# Nanobody variants against a DUF2249 domain-containing protein

An arginine stands beside a run of hydrophobic loop residues on the target, a DUF2249 domain-containing protein from Pseudomonadota. A proline-rich loop and a helix bearing two glutamates complete the site. All structures and binding outcomes here are computed predictions, and none comes from an assay.

Target sequence: MAPAWLEDGIAHIDVRSLPPPEPLVAILRRIRELRTGDSLIVHHNRVPVLLFPELAEIGWEAEQIPAPAGEVRLLLRAAP

Starting nanobody (VHH): QWQLVESGGGLVQAGGSLRLSCTASGFDLEFLVVAWYRQTAGNEREWVAFIRRDGSTFYAKSVKGRFTISRDNAKNTVYLQMNSLKPEDTAVYYCATETNDPRTNGGYNYWGQGTPVTVSS

The predicted pose of the binder on its target:
């Protein structure tokens, strides 16, 4: 189970321990639990090349944001 | 051992067409989602099109209606047919996939080396 939590009112999910395709599945499931206008911060161990097209299909986008060494961190939100 | 090789890039005038190929060796693309990305100088790579195992496709807004992604499983190859090319399509085009690599006990990204496309006005 991927850890999921709220921090300062922002949703987070950590998928670094999951093998493909489980990170993608977990991220999409987490999005379905969010309220309109919520963002999601994803903690990943690599650039998720298949996530970006899947997000676009559901009207979302992702931006890579600063993270500690060994982490790829993404801010996900509904596309304007 | 496991690699993706793009080909088919080149110089073309605006309004023209090109067909890019992405061929895998060492593993089968049939069981994987494959995406085309492109990168202009000084920018991050952006996704362009992808094809799922079941053949369903999705395109970035900037190329929808002009580009077509397809798969030939017998040749272990994914294609990107690019029509009505614009100077803005000038980029290095990469194919990419993500797979579970048993040697590392985790996920792994595979990228091709890229094939350059230049669209002149």
């Amino acid at each position: 189970m991927a850890p999921a939590w709220l921090e300062d009112g922002i949703a987070h999910i950590d998928v670094r321990s999951l093998p493909p395709p489980e990170p993608l599945v977990a991220i999409l499931r987490r999005i379905r639990e969010l309220r309109t206008g919520d963002s999601l911060i994803v903690h990943h161990n690599r650039v998720p090349v298949l996530l970006f097209p899947e997000l676009a299909e559901i009207g979302w986008e992702a931006e890579q944001i600063p993270a500690p060494a060994g982490e790829v961190r993404l801010l996900l939100r509904a596309a304007p | 051992q496991w690699q993706l090789v793009e080909s088919g890039g080149g110089l073309v005038q605006a309004g023209g067409s090109l067909r890019l190929s992405c061929t895998a060796s060492g593993f089968d693309l049939e069981f994987l989602v494959v995406a085309w990305y492109r990168q202009t100088a000084g920018n991050e790579r952006e996704w362009v099109a992808f094809i799922r195992r079941d053949g369903s496709t999705f395109y970035a807004k900037s190329v929808k209606g002009r580009f077509t992604i397809s798969r030939d499983n017998a040749k272990n190859t994914v294609y990107l047919q690019m029509n009505s090319l614009k100077p803005e399509d000038t980029a290095v085009y990469y194919c990419a996939t993500e797979t579970n690599d048993p040697r590392t006990n985790g996920g792994y990204n595979y990228w091709g080396q890229g094939t350059p496309v230049t669209v002149s006005s």

Numbering runs sequentially along each chain and follows no antibody scheme. Each round edits the binder and compares the variant with the baseline, the best design so far. The binder's three variable loops are CDR1, CDR2 and CDR3.

Round 1. Arg52Lys/Thr97Trp/Glu98Ile/Asn100Phe alters CDR2 and CDR3. Arg52 forms salt bridges with target Glu54 and Glu57, while Glu98 pairs with target Arg46 and lies against Pro20, Val49 and Leu50. Thr97 grazes target Val49, and Asn100 grazes target Pro19 and Pro20. Where these edits are made, predicted affinity slips, and the baseline stands. The variant cannot be placed reliably on the target. Losing the Glu98 charge is a plausible cause, though the four edits are not separated.

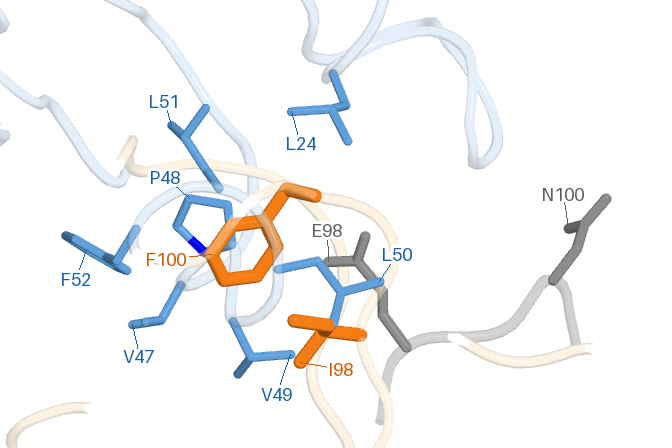
Glu98Ile/Asn100Phe is laid onto the baseline pose near target Val47, Val49 and Leu50, with old side chains gray, new ones orange and target residues blue. These views use one predicted model apiece and draw its polar contacts as dashes; only those that persist from model to model count as bonds in the text.

Round 2. Phe50Val shrinks a CDR2 side chain that rests on target Pro53 in the helix. Once the edit is made, the modelled interaction is strengthened, and the variant becomes the baseline. Valine keeps the Pro53 contact, and binder Tyr108 now meets target Pro19 and Arg46. The smaller hydrophobic group may let the binder settle more favorably across the site.

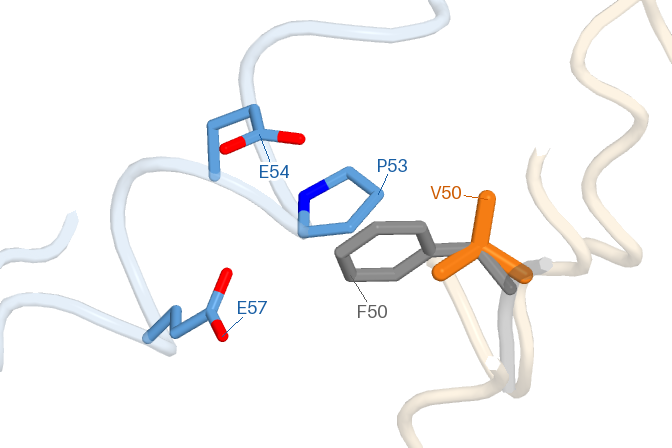
Phe50Val is shown with target Pro53, Glu54 and Glu57.

Round 3. Arg52Met/Glu98Asp changes two charged residues. Arg52 pairs with target Glu54 and Glu57. Glu98 pairs with target Arg46, hydrogen-bonds to the Val49 backbone and touches Val49 and Leu50. The variant is predicted to bind far more loosely than the baseline and is set aside. No dependable pose emerges. Methionine cannot form salt bridges and aspartate has less reach than glutamate, so both charge pairings may suffer.

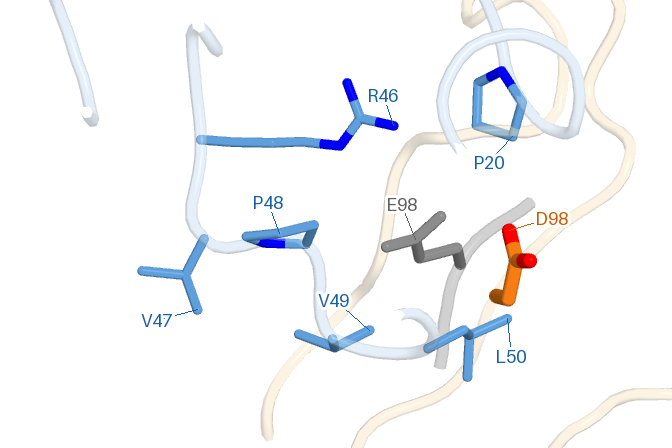
Glu98Asp is laid onto the baseline pose near target Arg46, Val49 and Leu50.

Round 4. Phe58Met replaces a CDR2 ring lying against target Ala56 and Glu57. Of the baseline and the variant, neither is the better predicted binder, so the baseline stays. Methionine covers the same residues, and framework Trp111 gains contact with target Val47. An aromatic ring appears unnecessary here.

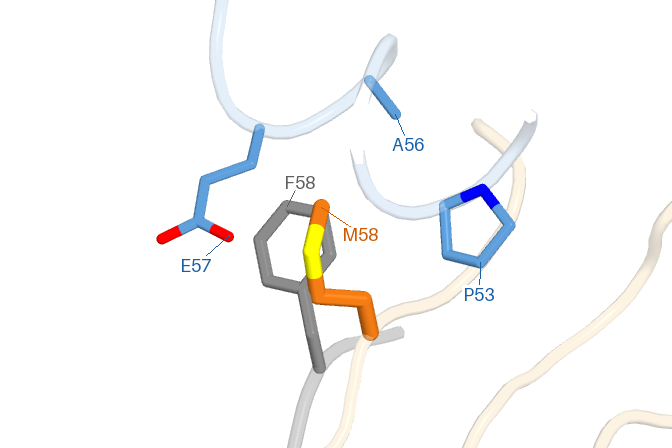
Phe58Met is shown with target Pro53, Ala56 and Glu57.

Round 5. Glu98Trp replaces the CDR3 residue that pairs with target Arg46 and contacts Val49 and Leu50. The edit leaves a far weaker predicted binder and is not kept. The variant has no trustworthy placement. This single edit shows that the position is sensitive, probably through loss of the salt bridge, crowding by the large ring, or both.

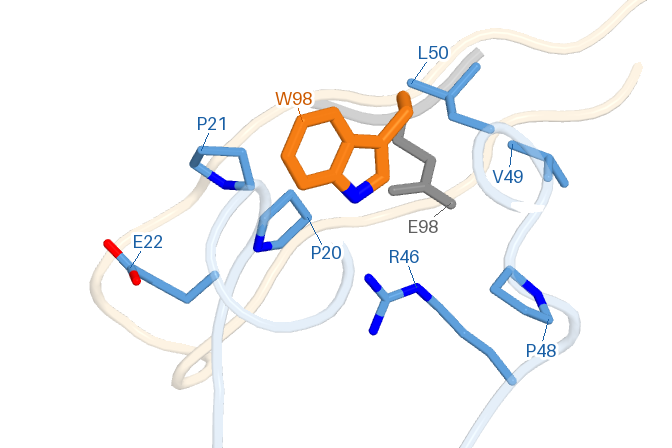
Glu98Trp is laid onto the baseline pose near target Pro20, Arg46, Val49 and Leu50.

Round 6. Glu98Asp/Asn100Asp shortens the partner of target Arg46 and adds a charge where Asn100 touches target Pro20. The variant is dropped, with much worse computed binding. Its pose is unresolved. Since round 3 shares Glu98Asp, charge without sufficient reach seems inadequate, although an acid beside the nonpolar proline could also be costly.

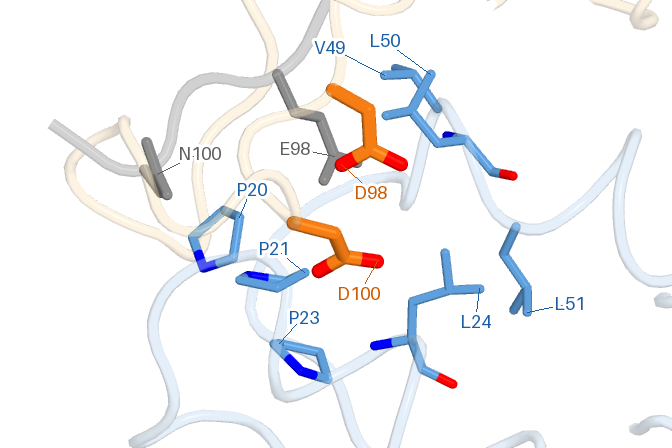
Glu98Asp/Asn100Asp is laid onto the baseline pose near target Pro20, Val49 and Leu50.

Round 7. Phe58Leu/Asn109Ile edits both sides of the interface. Phe58 touches target Ala56 and Glu57, and Asn109 in CDR3 hydrogen-bonds to target Arg46 and the Val47 backbone. Where these edits are made, predicted affinity climbs, and both are carried forward. Leu58 lies against target Pro53, Glu54 and Glu57, and Ile109 against target Arg46 and Val49. The new packing apparently outweighs the losses, which include the hydrogen bonds and the salt bridge from Arg52 to target Glu57. Neither edit can be credited alone.

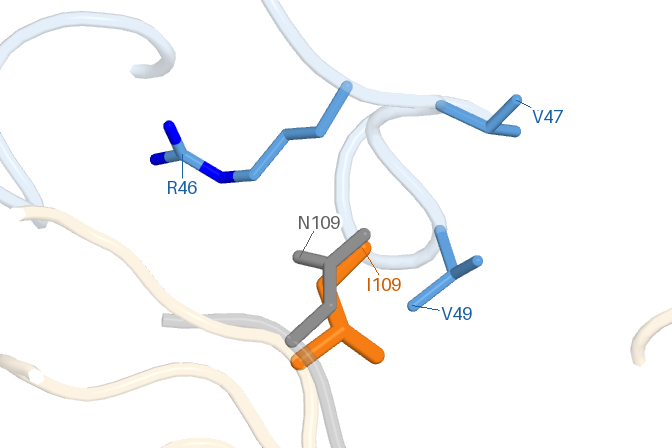
Asn109Ile is shown with target Arg46, Val47 and Val49.

Round 8. Val50Thr/Leu58Tyr changes two CDR2 residues that share target Pro53, with Leu58 also touching target Glu54 and Glu57. Once the edits are made, the modelled interaction is severely undermined, and the baseline holds. No reliable complex is obtained. Both edits bring hydroxyl groups to a place held by nonpolar side chains, and tyrosine adds bulk, either of which may spoil the fit.

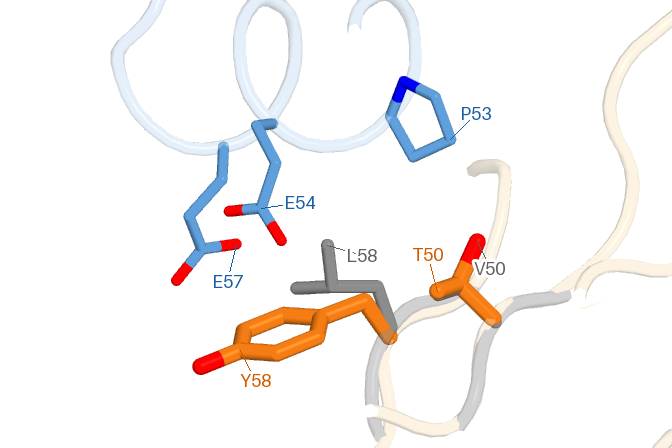
Val50Thr/Leu58Tyr is laid onto the baseline pose near target Pro53, Glu54 and Glu57.

Round 9. Asn100Tyr enlarges a CDR3 residue that only brushes target Pro19 and Pro20. The variant is expected to bind more tightly than the baseline and replaces it. Tyrosine rests on both prolines, while binder Glu98 loses contact with target Leu50. Aromatic rings pack well against proline, which probably explains the gain in this setting.

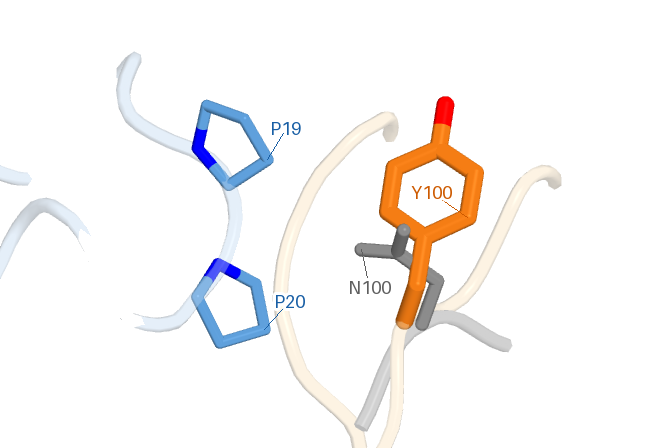
Asn100Tyr is shown with target Pro19 and Pro20.

Round 10. Val33Met/Val50Ile enlarges a CDR1 residue touching target Leu50 and a CDR2 residue touching target Pro53. Neither the variant nor the baseline is computed to be the better binder, and the baseline remains. Met33 additionally reaches target Leu24 and Glu54, and Ile50 reaches target Leu50, but framework Trp47 leaves target Phe52. These changes may offset one another.

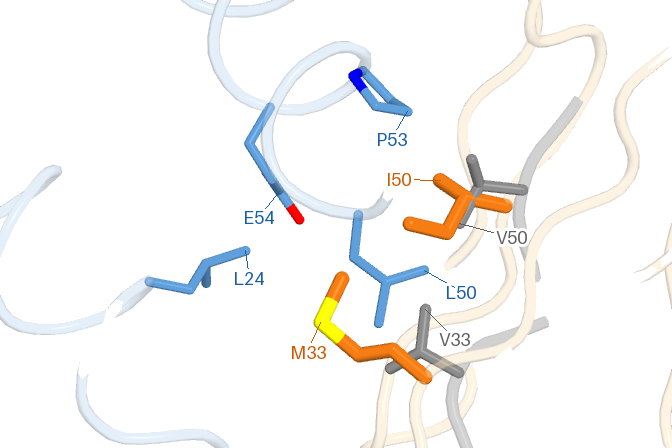
Val33Met/Val50Ile is shown with target Leu24, Leu50, Pro53 and Glu54.

Round 11. Val33Pro/Tyr100Asn/Gly106Arg/Ile109Asn alters CDR1 and CDR3. Val33 touches target Leu50, Tyr100 covers target Pro19 and Pro20, Gly106 skims that same loop, and Ile109 meets target Arg46 and Val49. The edits leave a stronger predicted binder, which becomes the baseline. Pro33 keeps target Leu50, Asn100 keeps target Pro19, and Arg106 only grazes target Asn45. Asn109 regains its hydrogen bonds to target Arg46 and the Val47 backbone, and Glu98 regains its bond to the target Val49 backbone. This polar network may account for the gain, but no edit is isolated.

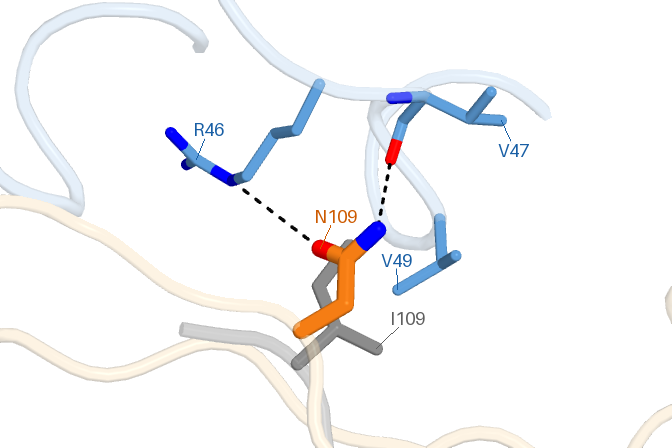
Ile109Asn is shown with target Arg46, Val47 and Val49.

Round 12. Asn109Asp puts an acid in place of the amide that bonds to target Arg46 and the Val47 backbone. The variant is dropped, as its predicted binding is worse. Asp109 still touches target Arg46 but makes neither hydrogen bond, and Glu98 loses its hold on target Val49. Aspartate lacks the amide's hydrogen-bond donor and adds a charge near binder Glu98, which may unsettle the network.

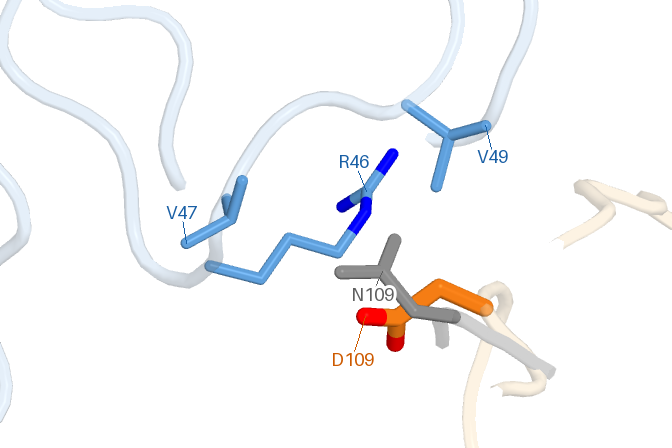
Asn109Asp is shown with target Arg46, Val47 and Val49.

Round 13. Asn100Tyr/Gly107Tyr adds two rings to CDR3, where Asn100 touches target Pro19 and Gly107 lightly contacts target Pro20, Asn45 and Arg46. Where these edits are made, predicted affinity falls sharply, and the baseline stands. Both tyrosines cover target Pro19 and Pro20, and Tyr107 also bonds to that loop's backbone and presses on target Arg46. Binder Asn109, however, loses target Arg46 and Val49. Because Asn100Tyr helps in round 9, bulk at position 107 is the likelier cause.

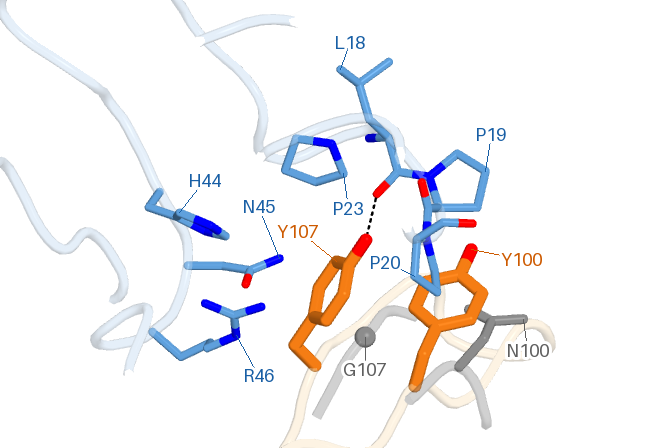
Asn100Tyr/Gly107Tyr is shown with target Leu18, Pro19, Pro20 and Arg46.

Round 14. Pro33Ser/Val50Phe/Asn100Tyr/Gly107Tyr repeats those edits beside the proline-rich loop and also replaces Pro33, on target Leu50, and Val50, on target Pro53. Once the edits are made, the modelled interaction is undermined, and none is kept. Ser33 retains its contact, Phe50 spreads over target Leu50, Pro53 and Glu54, and Tyr107 again meets the prolines and target Arg46. Glu98 loses target Val49. Tyr107 remains the suspect, and the wider helix contact may soften the loss relative to round 13.

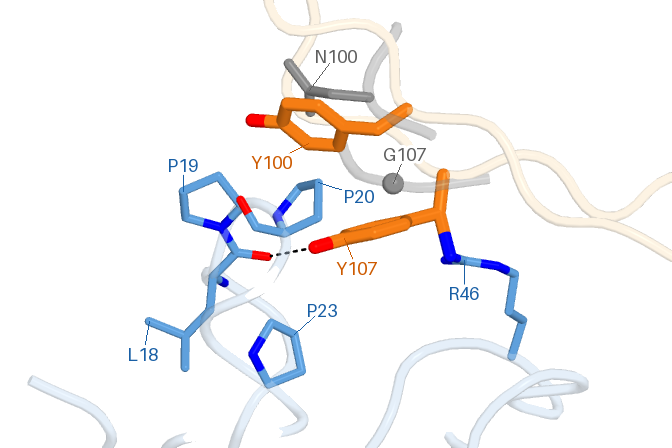
Asn100Tyr/Gly107Tyr is shown with target Pro19, Pro20, Pro23 and Arg46.

Round 15. Pro33Ser/Asn100Tyr changes residues touching target Leu50 and Pro19, respectively. Binding is expected to be on par with the baseline, which is retained. Ser33 keeps its contact and Tyr100 adds target Pro20, but Glu98 and Asn109 each lose a hydrogen bond, perhaps cancelling any benefit. The result points to Gly107Tyr, Val50Phe or both as the liability in round 14.

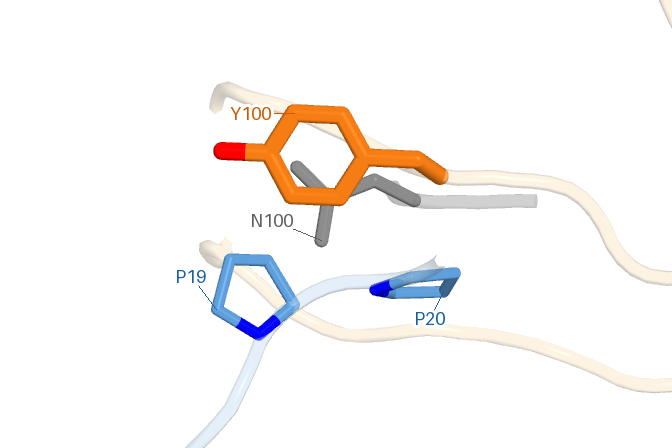
Asn100Tyr is shown with target Pro19 and Pro20.

Round 16. Pro33Leu/Leu58Pro replaces the residue on target Leu50 and the one spanning target Pro53, Glu54 and Glu57. Of the two designs, the baseline is by far the better predicted binder, and it stays. Leu33 still meets target Leu50, but Pro58 scarcely reaches target Glu57, and Glu98 and Asn109 lose hydrogen bonds. Proline at position 58 probably costs helix packing and may distort the binder's backbone, although it is not tested alone.

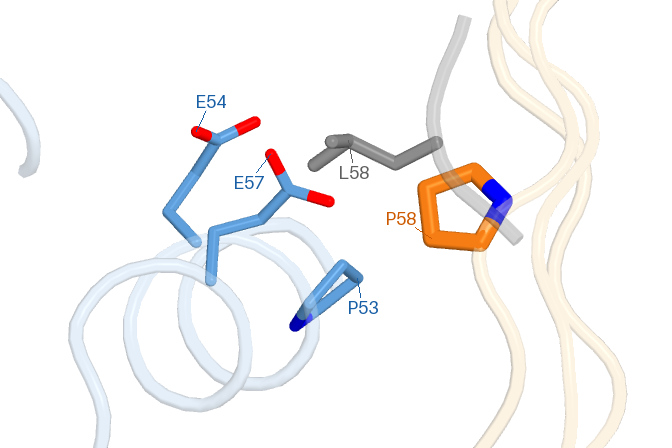
Leu58Pro is shown with target Pro53, Glu54 and Glu57.

Round 17. Pro33Ser/Asn105Gly alters the contact with target Leu50 and removes a CDR3 side chain that skims target Pro19. The edits leave an equally good predicted binder, and the baseline is unchanged. Ser33 holds target Leu50, while Gly105 makes no lasting contact. Neither the proline ring nor this asparagine seems essential.

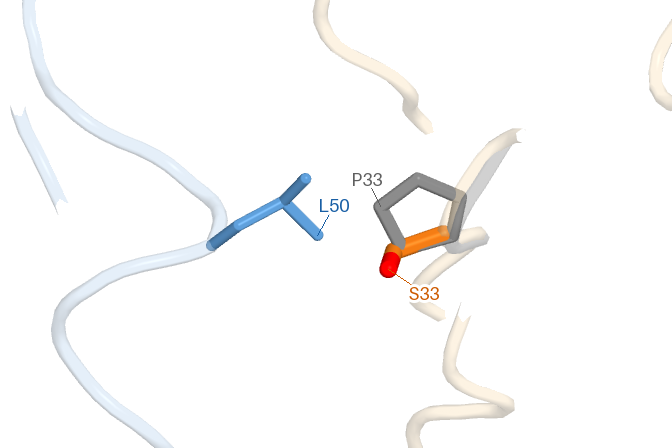
Pro33Ser is shown with target Leu50.

Round 18. Thr99Leu/Asn100Val makes two CDR3 residues hydrophobic, where Thr99 brushes target Pro20 and Asn100 touches target Pro19. The variant is kept as the baseline, with better computed binding. Leu99 stays marginal, but Val100 covers both prolines, and the binder's Gly107 backbone now hydrogen-bonds to target Asn45 and Arg46. Glu98 and Asn109 each give up a hydrogen bond. A better-seated CDR3 is a reasonable inference, and either edit could contribute.

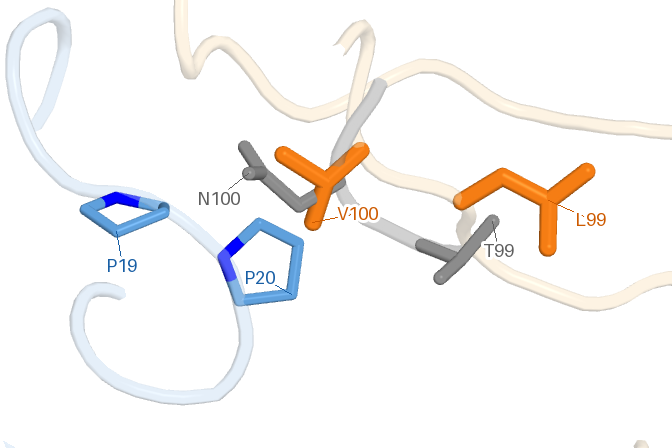
Thr99Leu/Asn100Val is shown with target Pro19 and Pro20.

Round 19. Gly107Ala adds a methyl group to the residue whose backbone bonds to target Asn45 and Arg46. Where this edit is made, predicted affinity slips, and the baseline stands. Ala107 touches target Pro20 but loses those bonds, and binder Val100 and Asn105 both leave target Pro19. As with tyrosine, a side chain here seems to interfere with the close approach or backbone shape that glycine allows.

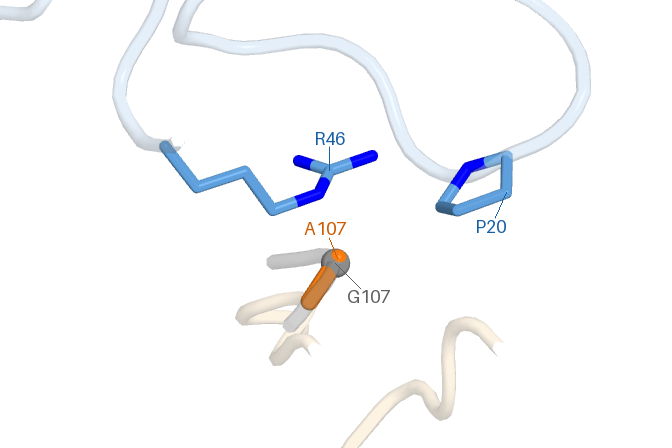
Gly107Ala is shown with target Pro20 and Arg46.

The best design overall is the round 18 variant, which is predicted to bind far better than the start and has a confidently modelled interface. It differs from the start by Val33Pro/Phe50Val/Phe58Leu/Thr99Leu/Asn100Val/Gly106Arg.

Final sequence: QWQLVESGGGLVQAGGSLRLSCTASGFDLEFLPVAWYRQTAGNEREWVAVIRRDGSTLYAKSVKGRFTISRDNAKNTVYLQMNSLKPEDTAVYYCATELVDPRTNRGYNYWGQGTPVTVSS

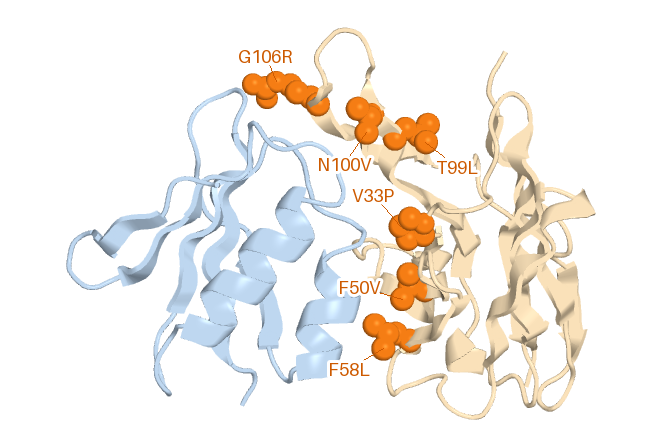
The whole final complex is shown with the target pale blue, the binder pale orange and side chains that differ from the start as orange spheres.

The predictions favor a binder that surrounds target Arg46 with three CDR3 residues: glutamate at 98 for the salt bridge, glycine at 107 for backbone hydrogen bonds, and an uncharged residue at 109. Asparagine at 109 bonds to the target Val47 backbone, although isoleucine also appears in an improved variant. Target Pro19 and Pro20 suit a hydrophobic partner at binder position 100, either valine alongside Leu99 or, in some settings, tyrosine.

Against the target helix, the predictions favor moderately sized nonpolar side chains at binder positions 50 and 58, best represented by valine and leucine, with Arg52 paired to target Glu54. Framework Tyr37 and Trp111 hold target Val49, and Trp47 covers target Phe52, Pro53 and Ala56, though these three binder residues are never varied. Binder position 33 appears tolerant, reaching target Leu50 with every side chain tried.

Single edits argue against tryptophan at binder position 98, alanine at 107, aspartate at 109 and phenylalanine at 50. Combined edits also cast doubt on aspartate or isoleucine at 98, tyrosine at 107, proline at 58, and threonine at 50 together with tyrosine at 58. Extra contacts alone do not ensure better predicted binding, especially when they crowd the residues around target Arg46.